Engineer: The target is a tetratricopeptide repeat protein from Methanobacterium, possibly just one domain of it.

Target: MSKLSGEWNNEGIEFYENGQYPEALKCYEKALELDKNFVQALNNKGNVLRVLGRYDESLESFDTAILKEPKNAELWVNKGAVYYEMDDYNQAIECYDEALKIEPKNTNALSNKGAALANSGDLDSGMECFNEALKIDPLDVNAHINRDKLKDFMDNTT

Starting binder: MRIRADSKERILYIAFTEEEYEKYGELIIEKAEELRKKHNINEVKIFVPSDGKSPYSSEHSKGKFINNNNDPSLKGVIEALIEEYEELKK

Structure prediction before any mutation:
Amino acid sequence: MSKLSGEWNNEGIEFYENGQYPEALKCYEKALELDKNFVQALNNKGNVLRVLGRYDESLESFDTAILKEPKNAELWVNKGAVYYEMDDYNQAIECYDEALKIEPKNTNALSNKGAALANSGDLDSGMECFNEALKIDPLDVNAHINRDKLKDFMDNTT
Amino acid sequence: MRIRADSKERILYIAFTEEEYEKYGELIIEKAEELRKKHNINEVKIFVPSDGKSPYSSEHSKGKFINNNNDPSLKGVIEALIEEYEELKK
């Protein structure tokens, strides 16, 4: 019997965790040859492509995963991260908003939306997102760091 | 205790409450440093937030505000640290 799609995906995860990104990608592609509808492999492929800087391919993989699981907030957050790395903050925010429609208390989406708003120049809306994330999860690392960074930025420019 | 990873920069973030840091911080950080070397992680950053200010908040990574995603990056490392933490609580 040949290796199953899930076994290829797990091998890809092992490579990914060790920083062997091209090897991880090949494993996810083999998993998808065996099961084109394997959402976890599509998600993992999207993430490794993002790390490799192959953004258009990453977005395509996440879009395919979203077509199969449109109410999976994690896929929307991860797609938004691709746009964020491309400095396309408007598209990133749209993705995070889709995640928040699905999971209104998703602190990753809130913190990431706040980061995108702040980097695009909407500092007040960014601060509001960080504060909301911290209200939901007081240990949200990114929200704390970003809120403090934004406070320092605003104090030094006003 | 919260743990997050940035797979692209290969940074591991560990957030403790003040009580957790006092009780378990040294042992968890020691384990995290062991895992950092094993898994080619560039840095482990410790965050102990307090109301209004964190002892780590004044620094500073340059550049963009930090983006946190849900990819499977370093999941095994995160699970190992959570397991160590739960064992120490017993």
């Amino acid at each position: 019997m040949s290796k199953l799609s899930g076994e290829w995906n797990n091998e890809g995860i092992e490579f990914y965790e060790n920083g062997q990104y091209p090897e991880a990608l090949k494993c996810y592609e083999k998993a998808l040859e065996l099961d084109k509808n394997f959402v976890q492999a599509l998600n993992n492929k999207g993430n490794v492509l993002r790390v490799l800087g192959r953004y258009d391919e990453s977005l395509e993989s996440f879009d395919t995963a979203i077509l199969k699981e449109p109410k999976n907030a994690e896929l929307w957050v991860n797609k938004g991260a691709v746009y964020y790395e491309m400095d396309d903050y408007n598209q990133a925010i749209e993705c995070y908003d889709e995640a928040l429609k699905i999971e209104p208390k998703n602190t990753n989406a809130l913190s990431n939306k706040g980061a995108a708003l702040a980097n695009s120049g909407d500092l007040d809306s960014g601060m509001e997102c960080f504060n909301e994330a911290l209200k939901i999860d007081p240990l949200d690392v990114n929200a704390h760091i970003n809120r403090d960074k934004l406070k320092d930025f605003m104090d030094n420019t006003t | 205790m919260r743990i997050r990873a940035d797979s692209k920069e290969r940074i591991l973030y560990i957030a403790f409450t003040e009580e957790e840091y006092e009780k378990y911080g040294e042992l968890i950080i020691e384990k995290a440093e062991e895992l950092r070397k094993k898994h080619n992680i560039n840095e482990v950053k410790i965050f102990v937030p307090s109301d209004g200010k964190s002892p780590y908040s004044s620094e500073h990574s340059k550049g963009k505000f930090i983006n946190n995603n849900n990819d499977p990056s370093l999941k095994g490392v995160i699970e190992a640290l959570i397991e160590e933490y739960e064992e120490l609580k017993k």

Where is the site?

Analyst: It spans the target's stacked helices and some connecting loops. Every structure and outcome here is computed by a prediction model, not measured. Substituted residues are the binder's, and the partners they contact are the target's.

Engineer: Loop residue Asn67 touches Tyr84 and hydrogen-bonds to Tyr96 and Asn112. How would N67T change the interaction?

Analyst: It would strengthen it greatly, the model predicts, so this design becomes the parent. Thr67 gives up those hydrogen bonds but stays against Tyr84 and Asn112, and its backbone bonds to Asn142. The binder's Pro55 also meets Val141, His144 and Ile145. A compact side chain may let the loop seat better.

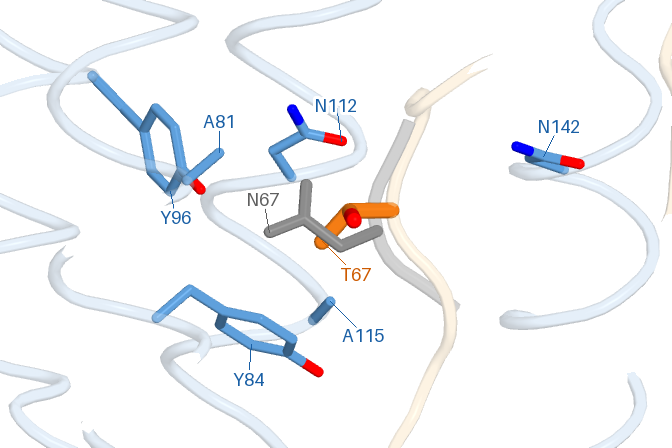
N67T near target Tyr84, Tyr96 and Asn112, with the old side chain gray, the new one orange and target residues blue. The close-ups each come from a single predicted structure, whose polar contacts are dashed; the text follows the consensus of the predictions, so the two can differ.

Engineer: Arg4, in the first strand, touches Val141, loop residue Val48 has no lasting contact, and helical Ser73 grazes Tyr16 and Glu17. Does R4Q+V48I+S73V gain or lose affinity?

Analyst: It gains predicted affinity and becomes the parent. Gln4 hydrogen-bonds to Asp140 and the Val141 backbone, Val73 rests on Tyr16, and Ile48 makes no lasting contact. The binder's Arg2 adds a salt bridge to Asp140. Better polar pairing may help, though no substitution is isolated.

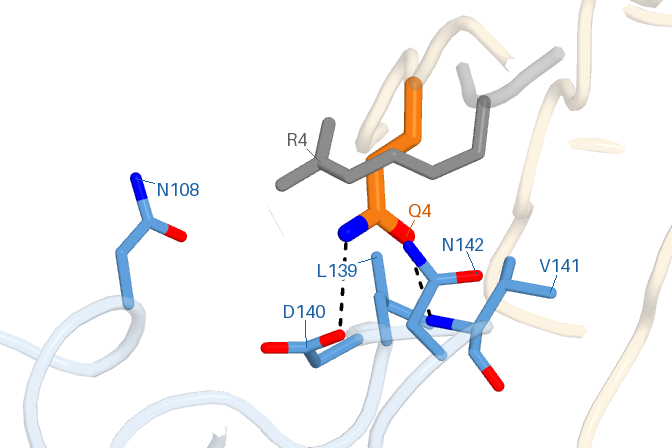
R4Q beside target Asp140, Val141 and Asn142.

Engineer: Loop residue Asn70 touches Glu74 and hydrogen-bonds to Asn78 and Asn108. Is N70E harmful or helpful?

Analyst: Neither; it is predicted to be roughly neutral, and the parent stays. Glu70 sits near the like-charged Glu74, and the binder's Asp71 loses its salt bridge to Arg50. The contacts don't explain why this costs so little.

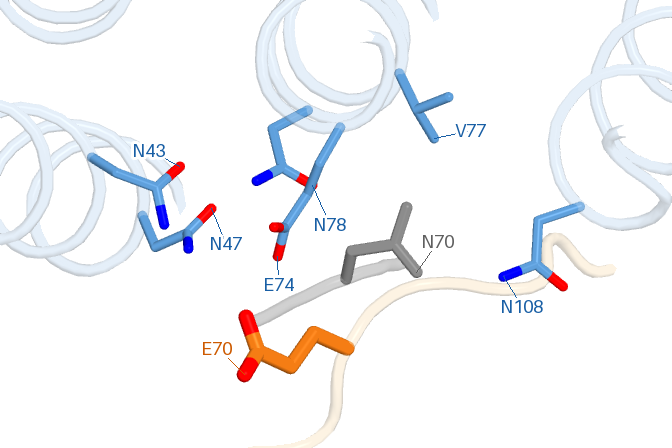
N70E near target Glu74, Asn78 and Asn108.

Engineer: In that loop, Ile66 lies against Asn142 and Ile145, while Asn68 hydrogen-bonds to Asn108, Asn112, Asp140 and Asn142. What would I66F+N68Q+N70K do, with Asn70 replaced too?

Analyst: It would weaken the modelled interaction, so the parent stays. Phe66 loses Asn142, Gln68 merely touches Asn108, and Lys70 finds no stable partner. The thinner hydrogen-bond network is a plausible cause.

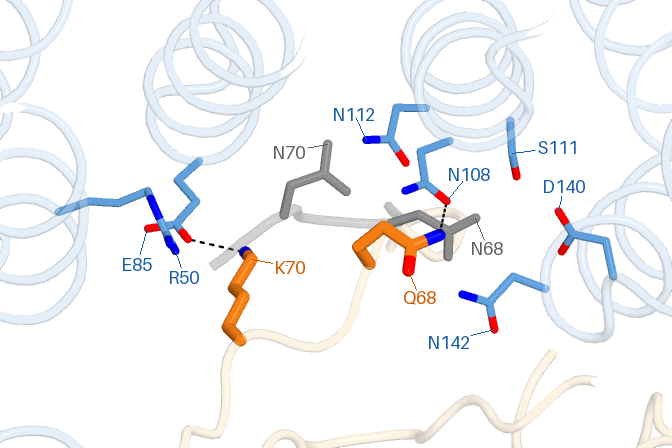
N68Q and N70K, with target Arg50, Asn108, Asn112 and Asn142.

Engineer: Loop residue Thr17 touches Leu139, Asn68 has those same bonds, and Gly76, in the second helix, brushes Glu17. Tell me whether T17M+N68Q+G76R gains or loses affinity.

Analyst: It gains affinity in the prediction and is the new parent. Met17 keeps Leu139, Gln68 bonds to Asn108 and Asn112, and Arg76 bonds to Asn10 while lying against Ile13. Arginine's reach may extend the interface. Credit is uncertain, but glutamine at 68 is tolerated in this company.

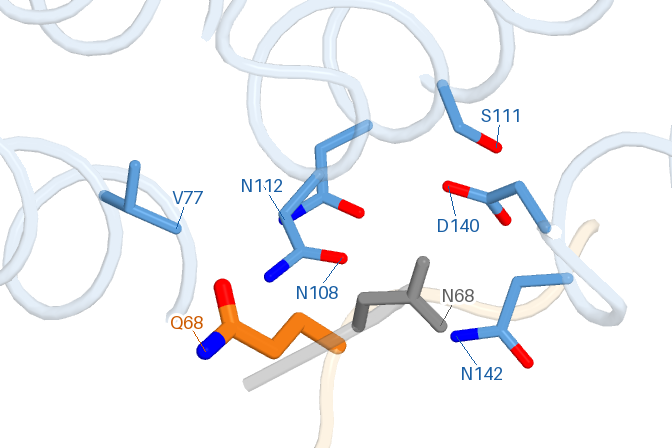
N68Q among target Asn108, Asn112, Asp140 and Asn142.

Engineer: Loop residue Phe65 nestles among Ala115, Ala118, Phe130, Leu150 and their neighbours. Pro72, in the second helix, rests on Ile13 and Tyr16. Does F65L+P72T harm or help?

Analyst: It is predicted to be very harmful and is dropped. The model cannot place this binder reliably. Leucine may underfill the largely hydrophobic pocket, though losing proline could also matter.

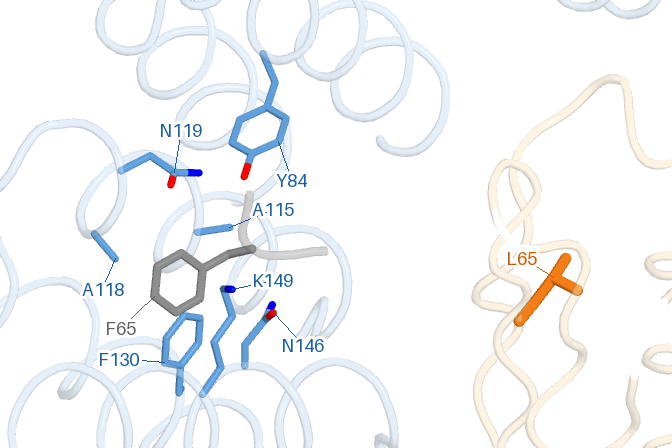
F65L laid onto the parent's pose, near target Ala115, Ala118 and Phe130.

Engineer: Loop residue His60 touches Ile145, and its backbone bonds to Lys149. Ile66 still contacts Asn142 and Ile145. How would H60I+I66Q change things?

Analyst: It would sharply weaken predicted binding, leaving the parent in place. No trustworthy arrangement emerges. Both substitutions alter the cover over Ile145, and polar glutamine may suit that surface poorly.

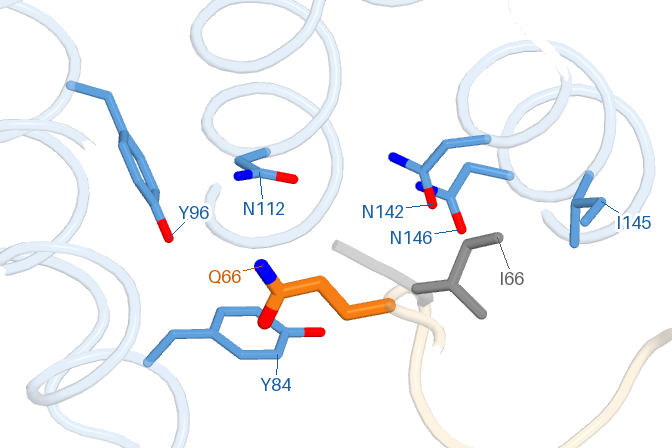
I66Q near target Asn142, Ile145 and Asn146.

Engineer: Loop residue Lys64 forms a salt bridge with Asp87, bonds to the Tyr84 backbone and touches Asn119. Does K64R gain or lose affinity?

Analyst: It loses a great deal of predicted affinity and is not kept. Arg64 only skims Lys149, and the backbones of the binder's His60 and Ser61 release that residue. Since the charge is unchanged, the broader guanidinium group probably fits badly where lysine's small amine sits.

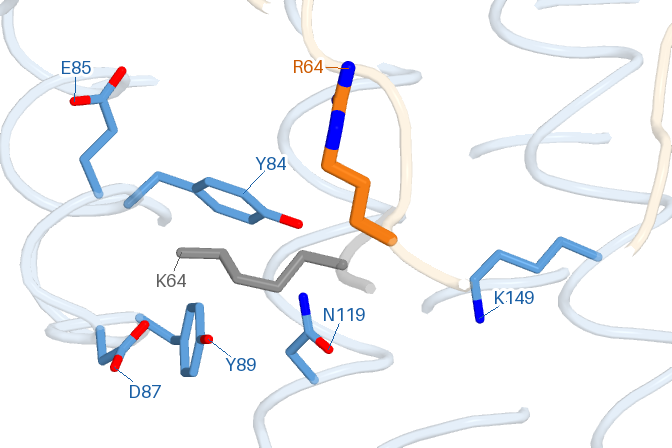
K64R near target Tyr84, Asp87 and Lys149.

Engineer: Lys45, in the third strand, has no persistent contact, and Asn70 now sits against Asn47 and Asn78. Is K45R+N70F harmful or helpful?

Analyst: Helpful, by prediction, and it becomes the parent. Phe70 spreads across Asn43, Asn47 and Asn78, and the binder's Asp71 gains a hydrogen bond to Tyr16. Flat rings can lie well against amides. As Arg45 stays clear of the target, Phe70 is the likelier contributor, though it isn't tested alone.

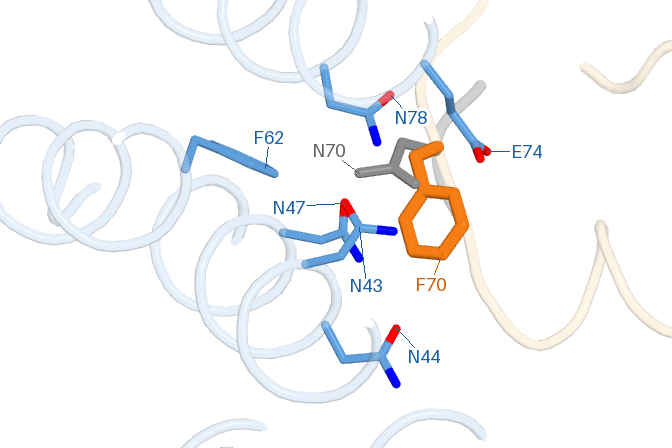
N70F beside target Asn43, Asn47 and Asn78.

Engineer: Arg2, in the first strand, pairs with Asp137 and Asp140 and bonds to Thr107 and Asn108. His60 and Ile66 both touch Ile145. What would R2A+H60F+I66V do?

Analyst: It would greatly weaken the computed interaction, so the parent stands. Ala2 retains only Leu139, Val66 keeps just its backbone bond to Asn146, and Phe60 lies against Ile145 and Lys149. Lost charge pairing and lost packing could both contribute.

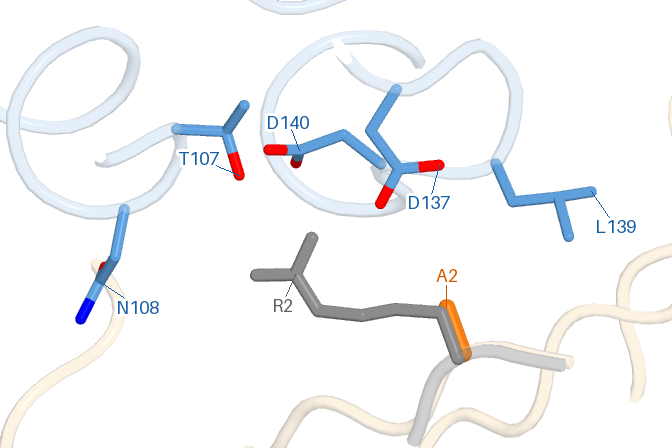
R2A near target Asp137, Leu139 and Asp140.

Engineer: Gln4 bonds to Asn108, Asp140 and the neighbouring backbone, Ile66 meets Asn142 and Ile145, and Arg76 holds Asn10 and Ile13. Does Q4R+I66L+R76P gain or lose?

Analyst: Predicted affinity falls steeply, and the design is set aside. Arg4 touches only Val141, Pro76 hardly reaches the target, and the binder's Arg2 loses its Asp140 salt bridge. Leu66 keeps isoleucine's contacts, which points toward the other substitutions. Proline may also distort its helix.

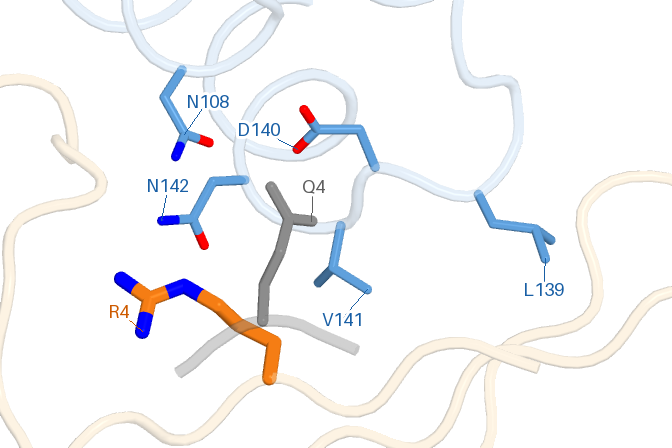
Q4R beside target Asn108, Asp140 and Val141.

Engineer: Phe16, in the second strand, grazes Leu139. Loop residue Tyr56 lies along Ile145, Asp148 and Lys149 and bonds to Asp152. Pro72 sits on Ile13 and Tyr16. Is F16L+Y56Q+P72L harmful or helpful?

Analyst: Very harmful in the model, so the parent remains. None of the new side chains keeps a lasting contact. Removing the tyrosine and proline rings probably loosens separate parts of the interface.

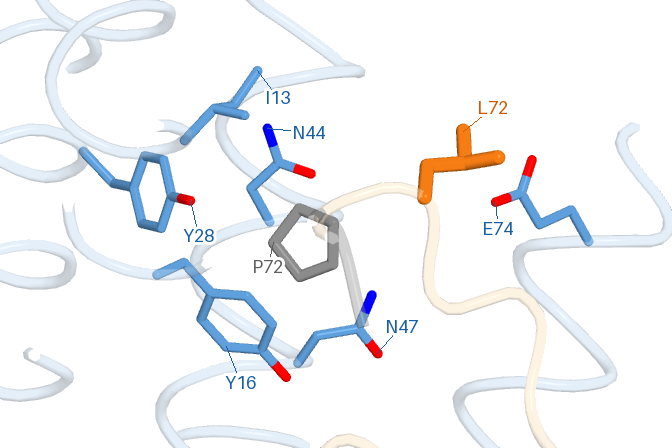
P72L near target Ile13 and Tyr16.

Engineer: Phe70 covers Asn43, Asn47 and Asn78, and Arg76 reaches Asn10 and Ile13. How would F70G+R76G change the interaction?

Analyst: It is expected to weaken it, and isn't carried forward. Gly70 makes backbone bonds to Arg50 and Asn78, while Gly76 loses contact. Those bonds apparently cannot replace the missing side chains, and glycine may add unwanted flexibility.

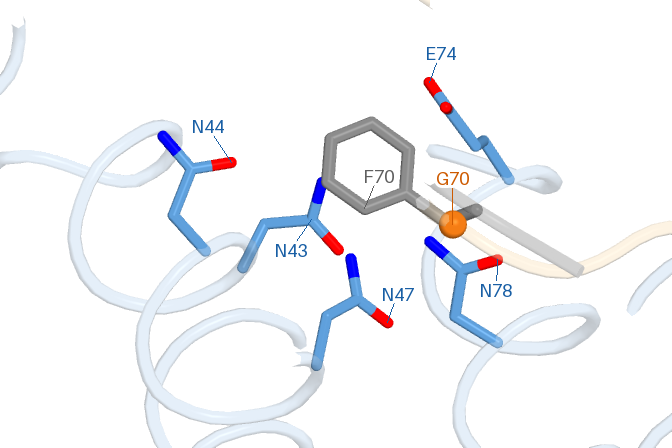
F70G near target Asn43, Asn47 and Asn78.

Engineer: Phe65 occupies the pocket by Ala115, Phe130 and Leu150, its backbone bonded to Tyr84 and Asn119. Does F65V gain or lose affinity?

Analyst: It loses heavily in predicted affinity, and the parent stays. The model finds no dependable placement. This substitution stands alone and agrees with the leucine design, suggesting that smaller aliphatic side chains cannot fill the pocket.

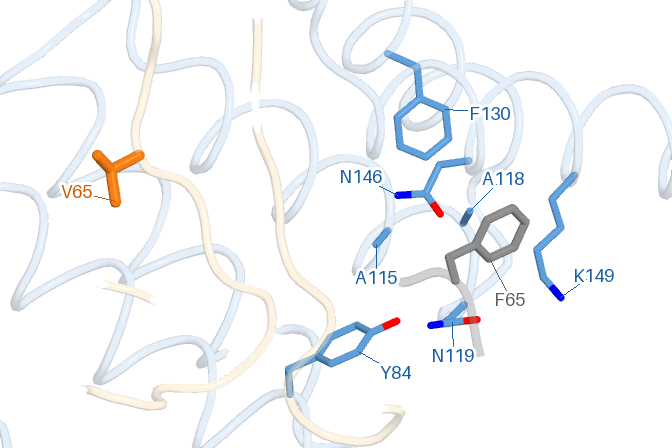
F65V laid onto the parent's pose, near target Ala115, Ala118 and Phe130.

Engineer: Glu20, in the first helix, brushes Leu139, Phe70 covers its asparagines, and loop residue Asp71 bonds to Tyr16. Does E20W+F70G+D71V harm or help?

Analyst: The prediction is severe harm, so it is discarded. The binder's position becomes too uncertain to read contacts from. Losing the ring together with aspartate's hydrogen bond may unseat the loop, but the bulky tryptophan could share the blame.

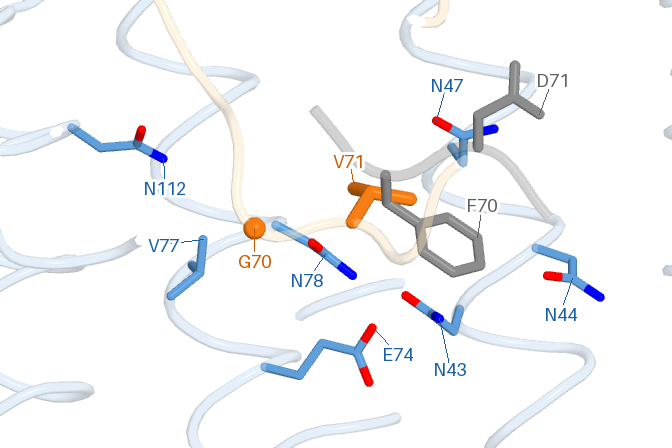
F70G and D71V laid onto the parent's pose, near target Asn43, Asn47 and Asn78.

Engineer: Which design is best overall?

Analyst: The one carrying R4Q+T17M+K45R+V48I+N67T+N68Q+N70F+S73V+G76R. Its predicted binding is far better than the starting binder's, and its interface is modelled with confidence.

Final binder: MRIQADSKERILYIAFMEEEYEKYGELIIEKAEELRKKHNINEVRIFIPSDGKSPYSSEHSKGKFITQNFDPVLKRVIEALIEEYEELKK

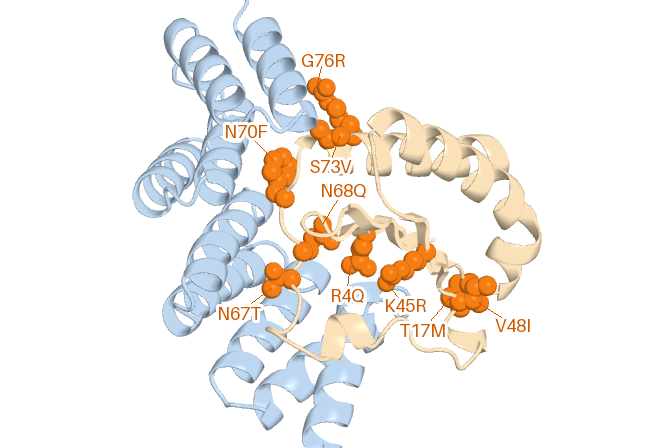
The final complex, with the target pale blue, the binder pale orange and side chains that differ from the start as orange spheres.

Engineer: What does this target want from a binder?

Analyst: The predictions most clearly favor a binder loop with Lys64 reaching the target's Asp87, a large aromatic Phe65 in the hydrophobic pocket, and a compact Thr67 against Tyr84 and Asn112.

Combined substitutions give softer support to other binder positions. They favor Ile66 and Tyr56 over Ile145, Phe70 across the asparagines, and Pro72 on Ile13 and Tyr16. At the edges, they favor positively charged Arg2 and hydrogen-bonding Gln4 around Asp140, and a long Arg76 reaching Asn10.

They argue against shrinking the binder's Phe65, trading Lys64 for arginine, or stripping the side chains from positions 70 and 76 together.